# Side-chain swaps in a minibinder against a cupin domain

The target is a bacterial cupin type-2 domain-containing protein.

Target sequence: MNTKRLTVGKAETHKKGWGEELWIINNDKYCGKLLKFNKGASFSDHYHINKDEAWYVLEGTLELRYYDLANADRLTKVLKKGDVVHIPSSTPHQLVALEASTVIEVSTPHEESDSYRIGKGDSQKK

Starting binder: NIKRLERKIKMNEDRLELFEKKANDPDLTDEEQRERYKAKAEAFREGLAKLRKELEEEKKKAQ

The predicted pose of the binder on its target:
């Protein structure tokens, strides 16, 4: 029997090398997560074929690393509390936490096979 | 959905072309940066291979 009703529970915790994710929801319509970064940590530069996402910086300071998709220039921007980033599908991106940070992520559904890793990781900035 | 897959393929082809052009730029002298462009191009080739396989499967279903 499939009955949809209001539920109360706890977020799923997903440990990562850079910190952890708290999953609020991931269904066939949308996904919501908290990304909690240890100071100095980053996730790998990557992109998604399907996922369209946005970030809100709840706490901390991060460096966003991305590309100008007209000329392939590598760009950076420091993100602070209140900043929002929209990341359409097929857009390479990386975050480096300059201090312990929390980012709210909302997106279309998340699938593990939809991540295409690029480059060597958090310490390869030039 | 064939049309959706075709749009995604075109977008990712444009991304591949962009990063391949930079990886093969004779004026680029920073070899670490060249390797980063090569890595991006390779990632898009991997994504495109998956998309093209999915498109062929969807076309067979439509027959």
């Amino acid at each position: 029997m499939n009955t949809k009703r209001l539920t109360v529970g706890k977020a799923e915790t997903h440990k990562k090398g850079w910190g952890e994710e708290l999953w609020i929801i991931n269904n066939d319509k949308y996904c919501g997560k908290l990304l909690k970064f240890n100071k100095g940590a980053s996730f790998s530069d990557h992109y998604h074929i399907n996922k369209d996402e946005a970030w809100y910086v709840l706490e901390g300071t991060l460096e966003l690393r991305y590309y100008d998709l007209a000329n392939a220039d590598r760009l950076t921007k420091v993100l602070k509390k209140g900043d929002v980033v929209h990341i359409p599908s097929s857009t390479p991106h990386q975050l480096v936490a300059l201090e312990a940070s929390t980012v709210i992520e909302v997106s279309t559904p998340h699938e593990e096979s939809d991540s295409y890793r690029i480059g060597k990781g958090d310490s390869q900035k030039k | 959905n064939i049309k959706r897959l075709e749009r995604k393929i075109k977008m990712n082809e444009d991304r591949l072309e962009l990063f391949e052009k930079k990886a093969n730029d004779p004026d680029l002298t920073d070899e670490e940066q060249r390797e980063r462009y090569k890595a991006k191009a390779e990632a898009f080739r991997e994504g495109l291979a998956k998309l093209r396989k999915e498109l062929e499967e969807e076309k067979k279903k439509a027959q």

Nothing here is measured: every structure and every effect on binding comes from computational prediction.

## Mutant 1

Swapping binder phenylalanine 19 to leucine is a predicted loss for binding. In the starting design, this first-helix ring rests against target Tyr67, Leu69, Ala72 and Pro92. With leucine, the binder cannot be placed reliably, so the new contacts are unknown. The smaller side chain may underfill this hydrophobic patch. The start remains the running best.

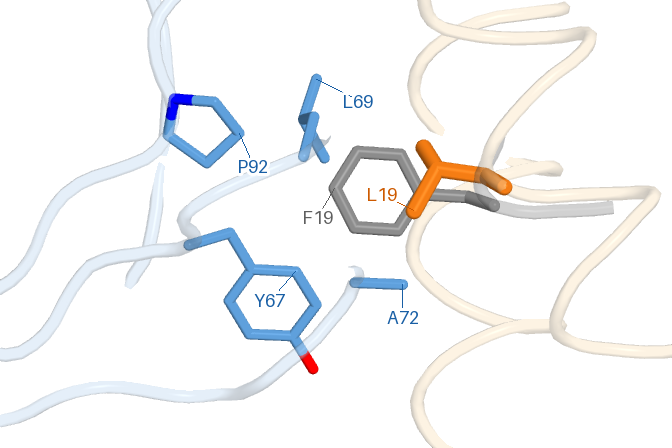
Phenylalanine 19 to leucine near target Tyr67, Leu69, Ala72 and Pro92, with the old side chain gray, the new orange and target residues blue. The close-ups each come from a single predicted structure, whose polar contacts are dashed; the text goes by what most predictions agree on, which may be fewer bonds.

## Mutant 2

When introduced together, arginine 15 to methionine and glutamate 32 to glutamine impair predicted binding. Arg15 lies against target Leu69 and hydrogen-bonds to the target's Ser90 backbone, while Glu32 has no stable contact. Methionine cannot donate that bond, a plausible cause, but the mutant's placement is uncertain. Neither swap is kept.

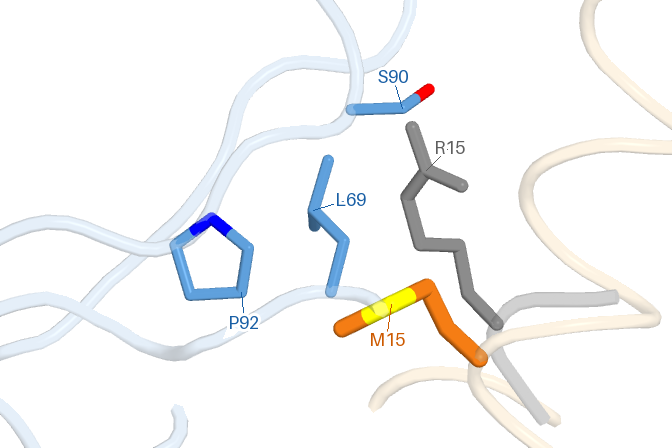
Arginine 15 to methionine near target Leu69, Ser90 and Pro92.

## Mutant 3

Consider tyrosine 37 to leucine, lysine 40 to valine and glycine 47 to proline, which together greatly improve predicted binding. All sit in the second helix. Leu37 gives up a hydrogen bond to the backbone of target Ala72. Val40 loses a salt bridge to target Asp45 and a hydrogen bond to Tyr67, but still packs against Tyr67 and Ile118. Pro47 meets target Ile49 and Tyr116, which glycine only grazed.

Compact nonpolar groups may suit these surfaces better than polar ones that must shed water, though the credit cannot be divided. This mutant becomes the running best.

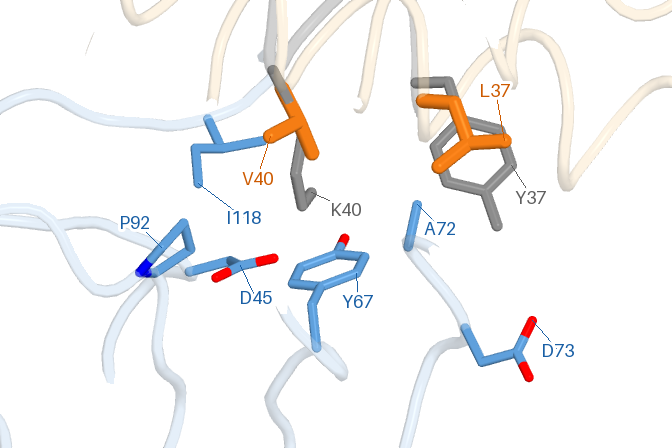
Lysine 40 to valine and tyrosine 37 to leucine near target Asp45, Tyr67, Ala72 and Ile118.

## Mutant 4

Due to phenylalanine 19 to alanine and glutamate 46 to valine, the predicted interaction is severely undermined. Ala19 no longer reaches target Tyr67, Leu69 or Ala72, and Val46 leaves target Tyr116. Binder Leu18 and Lys22 also lose Ala72, suggesting that the ring steadies this stretch of helix. Both swaps are dropped.

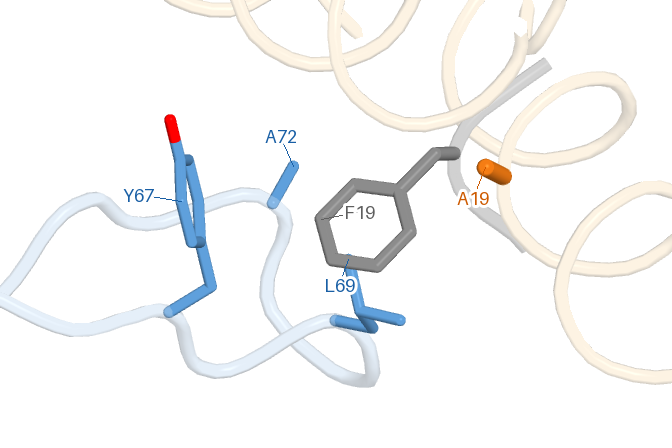
Phenylalanine 19 to alanine near target Tyr67, Leu69 and Ala72.

## Mutant 5

On the matter of alanine 43 to leucine and leucine 51 to glutamate, predicted binding suffers badly. Leu43 extends alanine's packing from target Ile118 to Tyr47, Pro92, Tyr116 and Arg117, but binder Val40 loses Ile118. Glu51 still touches target Ile49, now setting a charge beside a hydrocarbon. Crowding or that mismatch could be responsible, and neither swap stays.

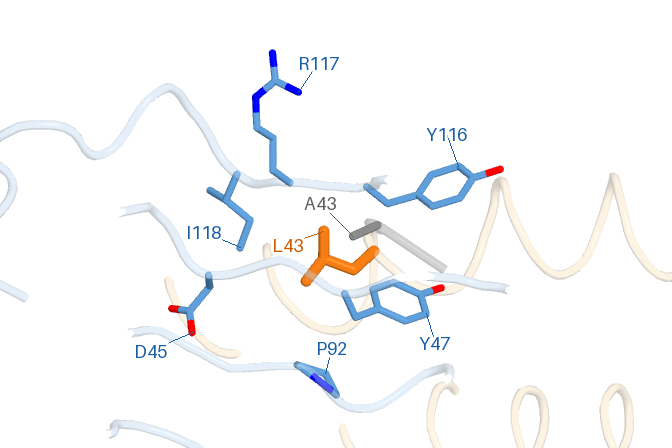
Alanine 43 to leucine among target Tyr47, Pro92, Tyr116, Arg117 and Ile118.

## Mutant 6

Predicted affinity following phenylalanine 19 to tyrosine and lysine 50 to tyrosine turns out essentially unchanged. Tyr19 retains target Tyr67 and Ala72 while losing Leu69, so an aromatic ring seems to preserve the essential packing. Tyr50 reaches target Ile49, whereas lysine only brushed Ser113 and Tyr116. The running best stands.

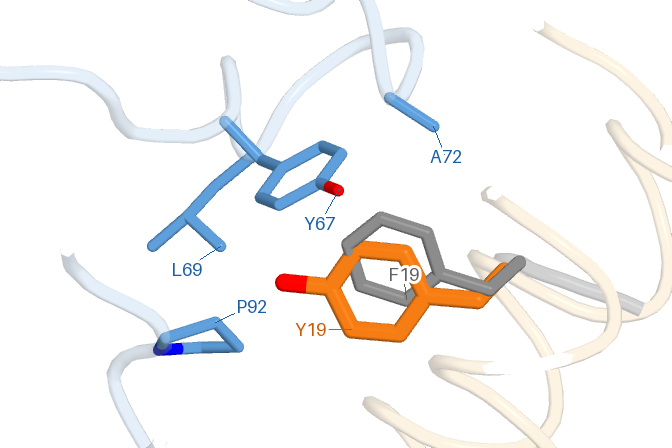
Phenylalanine 19 to tyrosine near target Tyr67, Leu69, Ala72 and Pro92.

## Mutant 7

Combining arginine 36 to lysine, valine 40 to arginine and proline 47 to alanine is a large predicted loss for binding. The old side chains cover target Tyr67, Arg74, Ile118, Ile49 and Tyr116; the mutant has no dependable placement. A long, charged residue at 40 may undo the benefit of mutant 3, though it is not tested alone. All three are discarded.

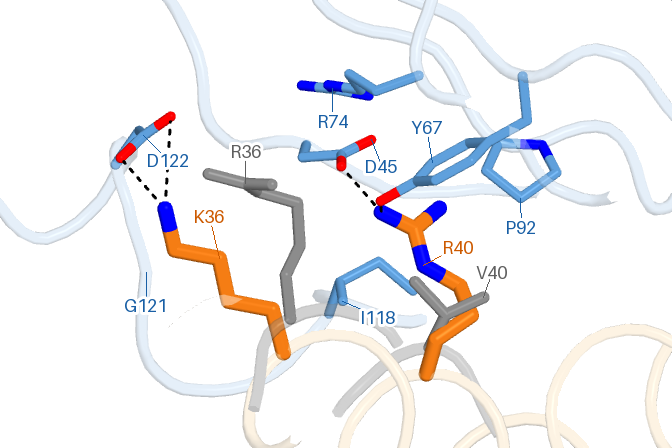
Valine 40 to arginine and arginine 36 to lysine near target Asp45, Tyr67, Arg74 and Ile118.

## Mutant 8

When introduced into this binder, asparagine 12 to tryptophan and phenylalanine 44 to methionine sharply impair predicted binding. Trp12 trades a hydrogen bond to target Ser90 for packing on Tyr47, Ile49 and Ser90. Met44 hardly reaches target Tyr47, where phenylalanine sat against both Tyr47 and Pro92. The new bulk apparently cannot replace the lost bond and ring. Neither is retained.

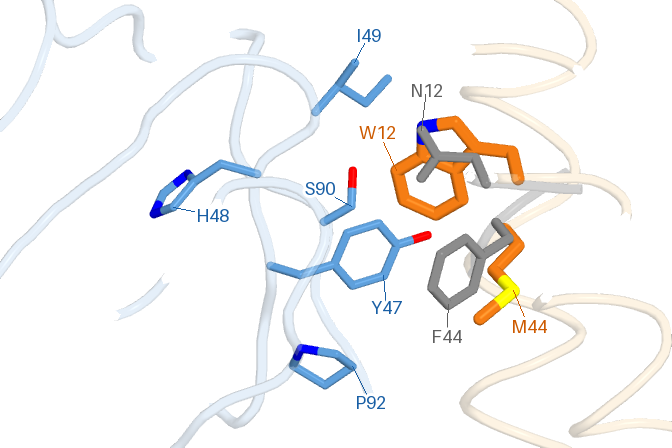
Asparagine 12 to tryptophan and phenylalanine 44 to methionine near target Tyr47, Ile49, Ser90 and Pro92.

## Mutant 9

Consider phenylalanine 19 to valine and alanine 43 to proline, which greatly worsen predicted binding. Val19 loses the ring's contacts, and binder Leu18 comes off target residues 70 to 72. Pro43 keeps a backbone hydrogen bond to target Tyr47 but shifts its packing there from Ile118. Proline may also strain the helix. Both are set aside.

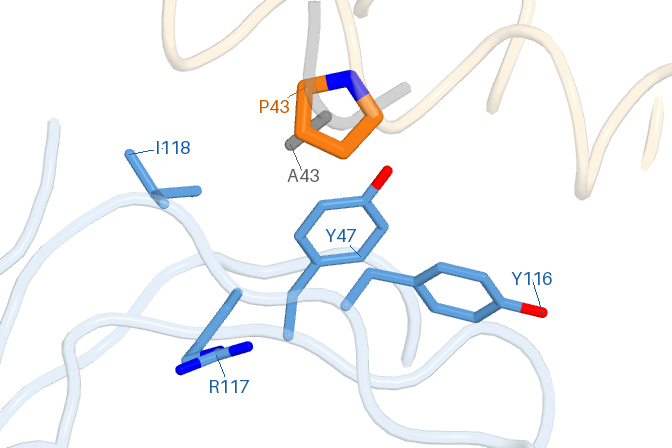
Alanine 43 to proline near target Tyr47, Tyr116, Arg117 and Ile118.

## Mutant 10

Due to glutamine 33 to leucine, the predicted interaction is reinforced. Glutamine has no lasting contact and leucine only grazes target Arg74, so direct contact explains little. Elsewhere, binder Phe19 gains target Pro92, binder Leu37 gains target Tyr67, and binder Lys22 forms a salt bridge with target Asp73. Leucine may help seat the helices. This is the new running best.

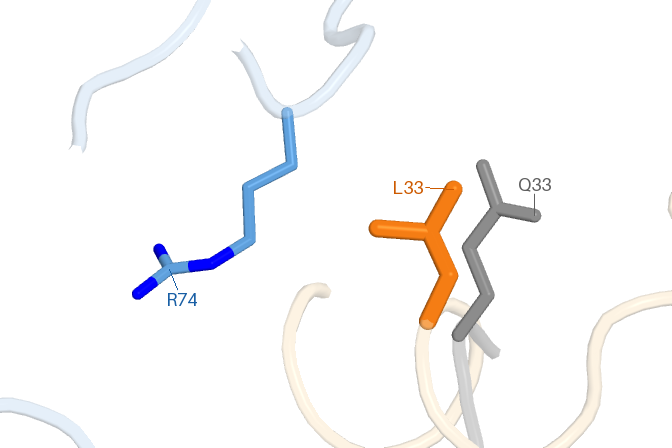
Glutamine 33 to leucine beside target Arg74.

## Mutant 11

On the matter of lysine 22 to methionine, predicted binding suffers. Methionine still lies against target Ala72 but cannot pair with Asp73, and binder Phe19 slips off target Pro92. The positive charge appears to matter, so Lys22 stays.

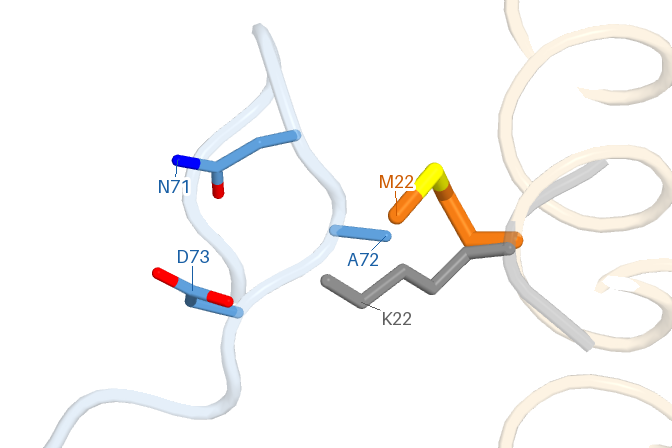
Lysine 22 to methionine near target Asn71, Ala72 and Asp73.

## Mutant 12

Predicted affinity following methionine 11 to leucine and phenylalanine 44 to tyrosine turns out about the same. Leu11 sits closer against target Ser90. Tyr44 preserves the packing on target Tyr47 and Pro92 and adds a hydrogen bond to the Ser90 backbone, while binder Arg15 loses one to target Ser89. These changes may cancel. Neither swap is adopted.

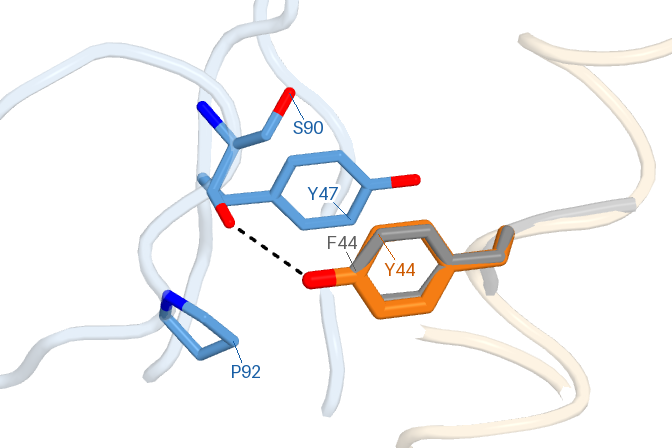
Phenylalanine 44 to tyrosine near target Tyr47, Ser90 and Pro92.

## Mutant 13

Swapping lysine 8 to tyrosine, asparagine 12 to tyrosine and arginine 36 to histidine is a heavy predicted loss for binding. Tyr8 forfeits a hydrogen bond to target Asn50. Tyr12 keeps its bond to target Ser90 but adds bulk against Tyr47 and Ile49. His36 replaces a salt bridge to target Asp45 with hydrogen bonds to Asp45 and Tyr67. Any of these could contribute, and none is kept.

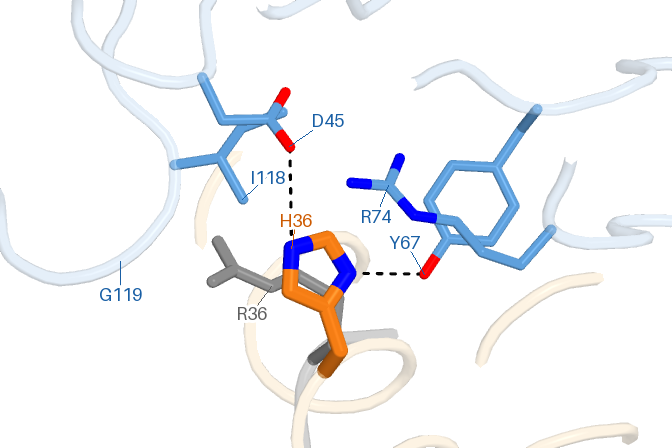
Arginine 36 to histidine near target Asp45, Tyr67 and Arg74.

## Mutant 14

When introduced together, valine 40 to isoleucine and glutamate 46 to arginine strongly impair predicted binding. Ile40 touches target Tyr67 and Ile118 as valine does, while Arg46 largely withdraws from target Tyr116. A tight fit at 40 or the charge reversal at 46 might be responsible, but the contacts hardly explain so large a drop. The running best holds.

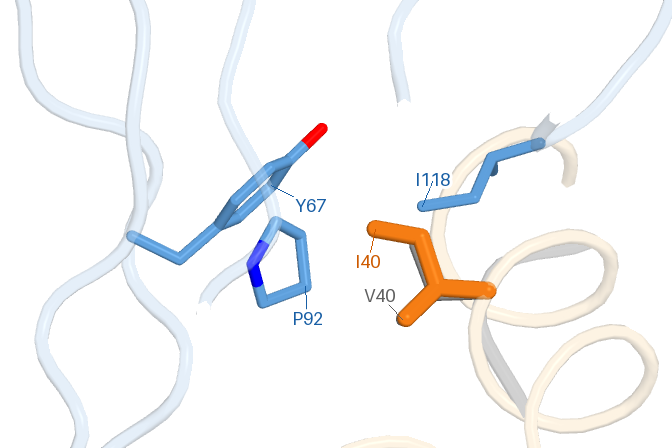
Valine 40 to isoleucine near target Tyr67, Pro92 and Ile118.

## Mutant 15

Consider leucine 37 to tyrosine, which worsens predicted binding. The restored tyrosine keeps target Tyr67 and regains its packing and backbone hydrogen bond at Ala72. However, binder Phe19 and Phe44 both lose target Pro92, and the Lys22 salt bridge breaks. The larger ring seems to unseat its neighbours. Leu37 stays, and this single reversal suggests it contributes to mutant 3's gain.

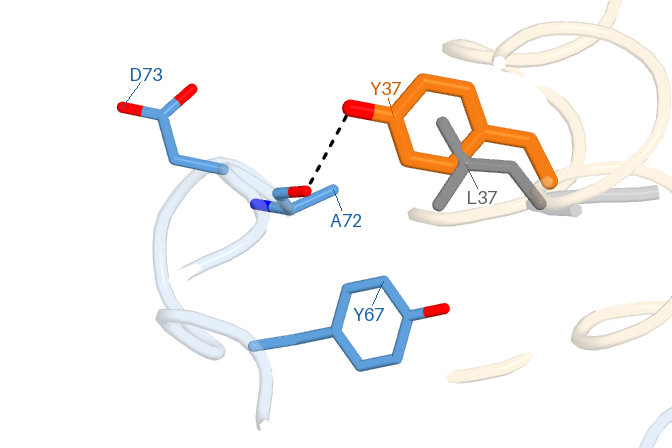
Leucine 37 to tyrosine near target Tyr67, Ala72 and Asp73.

## Mutant 16

With alanine 39 to histidine, the predicted interaction is essentially undisturbed. Alanine skims target Ile118 and Gly119, and histidine settles against Gly119. This position probably lies at the rim, with room to spare and little to gain. Ala39 remains.

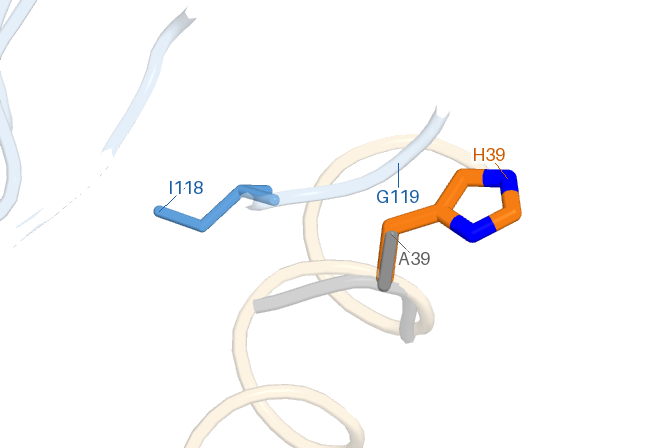
Alanine 39 to histidine near target Ile118 and Gly119.

## Mutant 17

On the matter of leucine 33 to glutamine and arginine 36 to lysine, predicted binding suffers. Gln33 loses the light touch on target Arg74. Lys36 keeps the salt bridge to target Asp45 but leaves Tyr67, and binder Phe19 and Phe44 lose target Pro92. Undoing mutant 10 could account for this by itself, so lysine's share is unclear. Both are dropped.

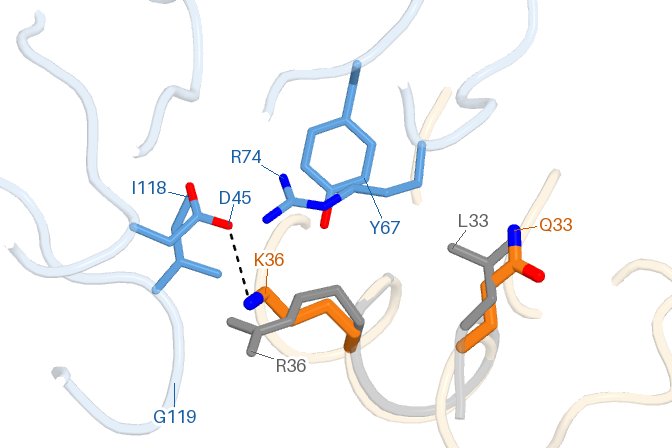
Arginine 36 to lysine and leucine 33 to glutamine near target Asp45, Tyr67 and Arg74.

## Mutant 18

Predicted affinity following alanine 43 to glutamine and proline 47 to glycine turns out higher. Gln43 keeps the backbone hydrogen bond to target Tyr47 and spreads from Ile118 across Tyr116 and Arg117. Gly47 gives up most of proline's packing on target Ile49 and Tyr116.

Leucine at 43 reaches these residues too, so reach alone is not enough. Glutamine's flexible, polar side chain may fit better, or removing proline may relax the helix. The pair enters the running best.

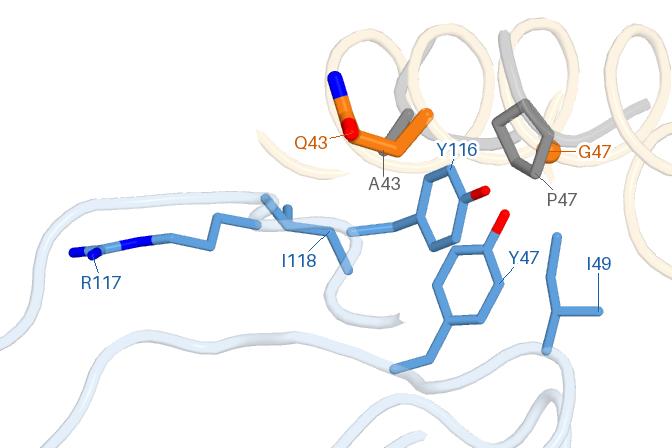
Alanine 43 to glutamine and proline 47 to glycine near target Tyr47, Ile49, Tyr116, Arg117 and Ile118.

## Mutant 19

Swapping arginine 15 to lysine is predicted to be binding-neutral. Lysine keeps the hydrogen bond to the backbone of target Ser90 and also packs against that residue. Either positively charged donor seems to serve, and Arg15 is retained.

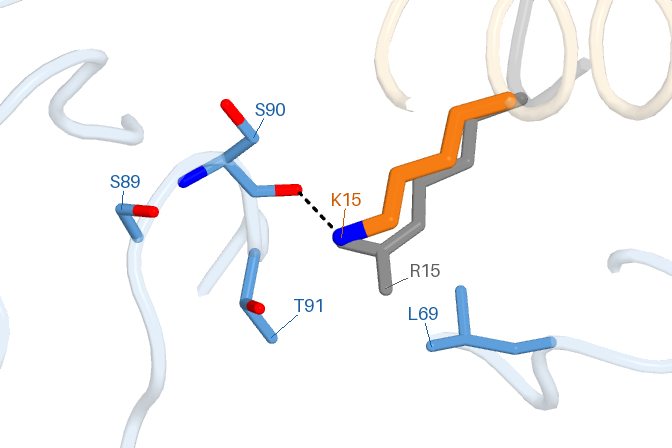
Arginine 15 to lysine near target Leu69, Ser89, Ser90 and Thr91.

## The final design

Mutant 18 is the best overall, with a confidently modelled interface and far better predicted binding than the start. It carries Leu33, Leu37, Val40 and Gln43, while position 47 is back to glycine.

Final binder: NIKRLERKIKMNEDRLELFEKKANDPDLTDEELRERLKAVAEQFREGLAKLRKELEEEKKKAQ

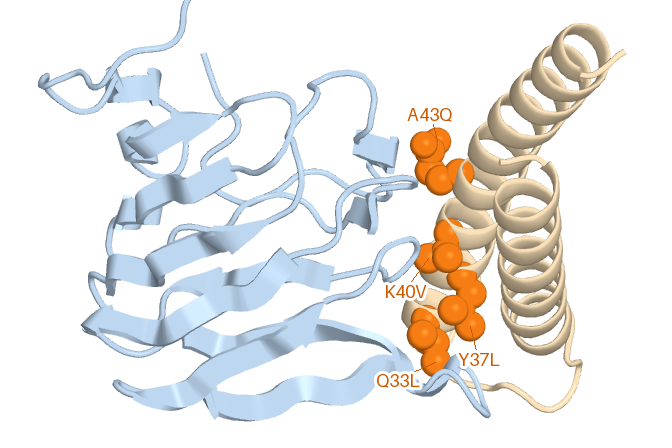
The final complex, with the target pale blue, the binder pale orange and side chains that differ from the start as orange spheres.

## What this target wants

The predictions favor a hydrophobic centre with two aromatic binder residues, phenylalanine or apparently tyrosine: position 19 against target Tyr67 and Ala72, and position 44 against target Tyr47 and Pro92. Around them, binder Leu18 covers target residues 69 to 72, and binder Leu37 and Val40 meet target Tyr67. Leu33 helps, probably indirectly. Binder Gln43, paired with Gly47, spans target residues 116 to 118, while binder Glu46 and Leu51 rest on target Tyr116 and Ile49.

Around that centre, they favor keeping polar partners: binder Lys22 for target Asp73, Arg36 for target Asp45, Lys8 for target Asn50, and Asn12 plus arginine or lysine at 15 for target Ser90.

The clearest things to avoid are leucine at 19, tyrosine at 37 and losing the charge at 22. Evidence from combined swaps also argues against small residues at 19, methionine at 15 or 44, bulky rings at 12, anything larger than valine at 40, leucine or proline at 43, and replacing Glu46 or Leu51. An added contact is worth little in these predictions if it costs neighbouring residues theirs.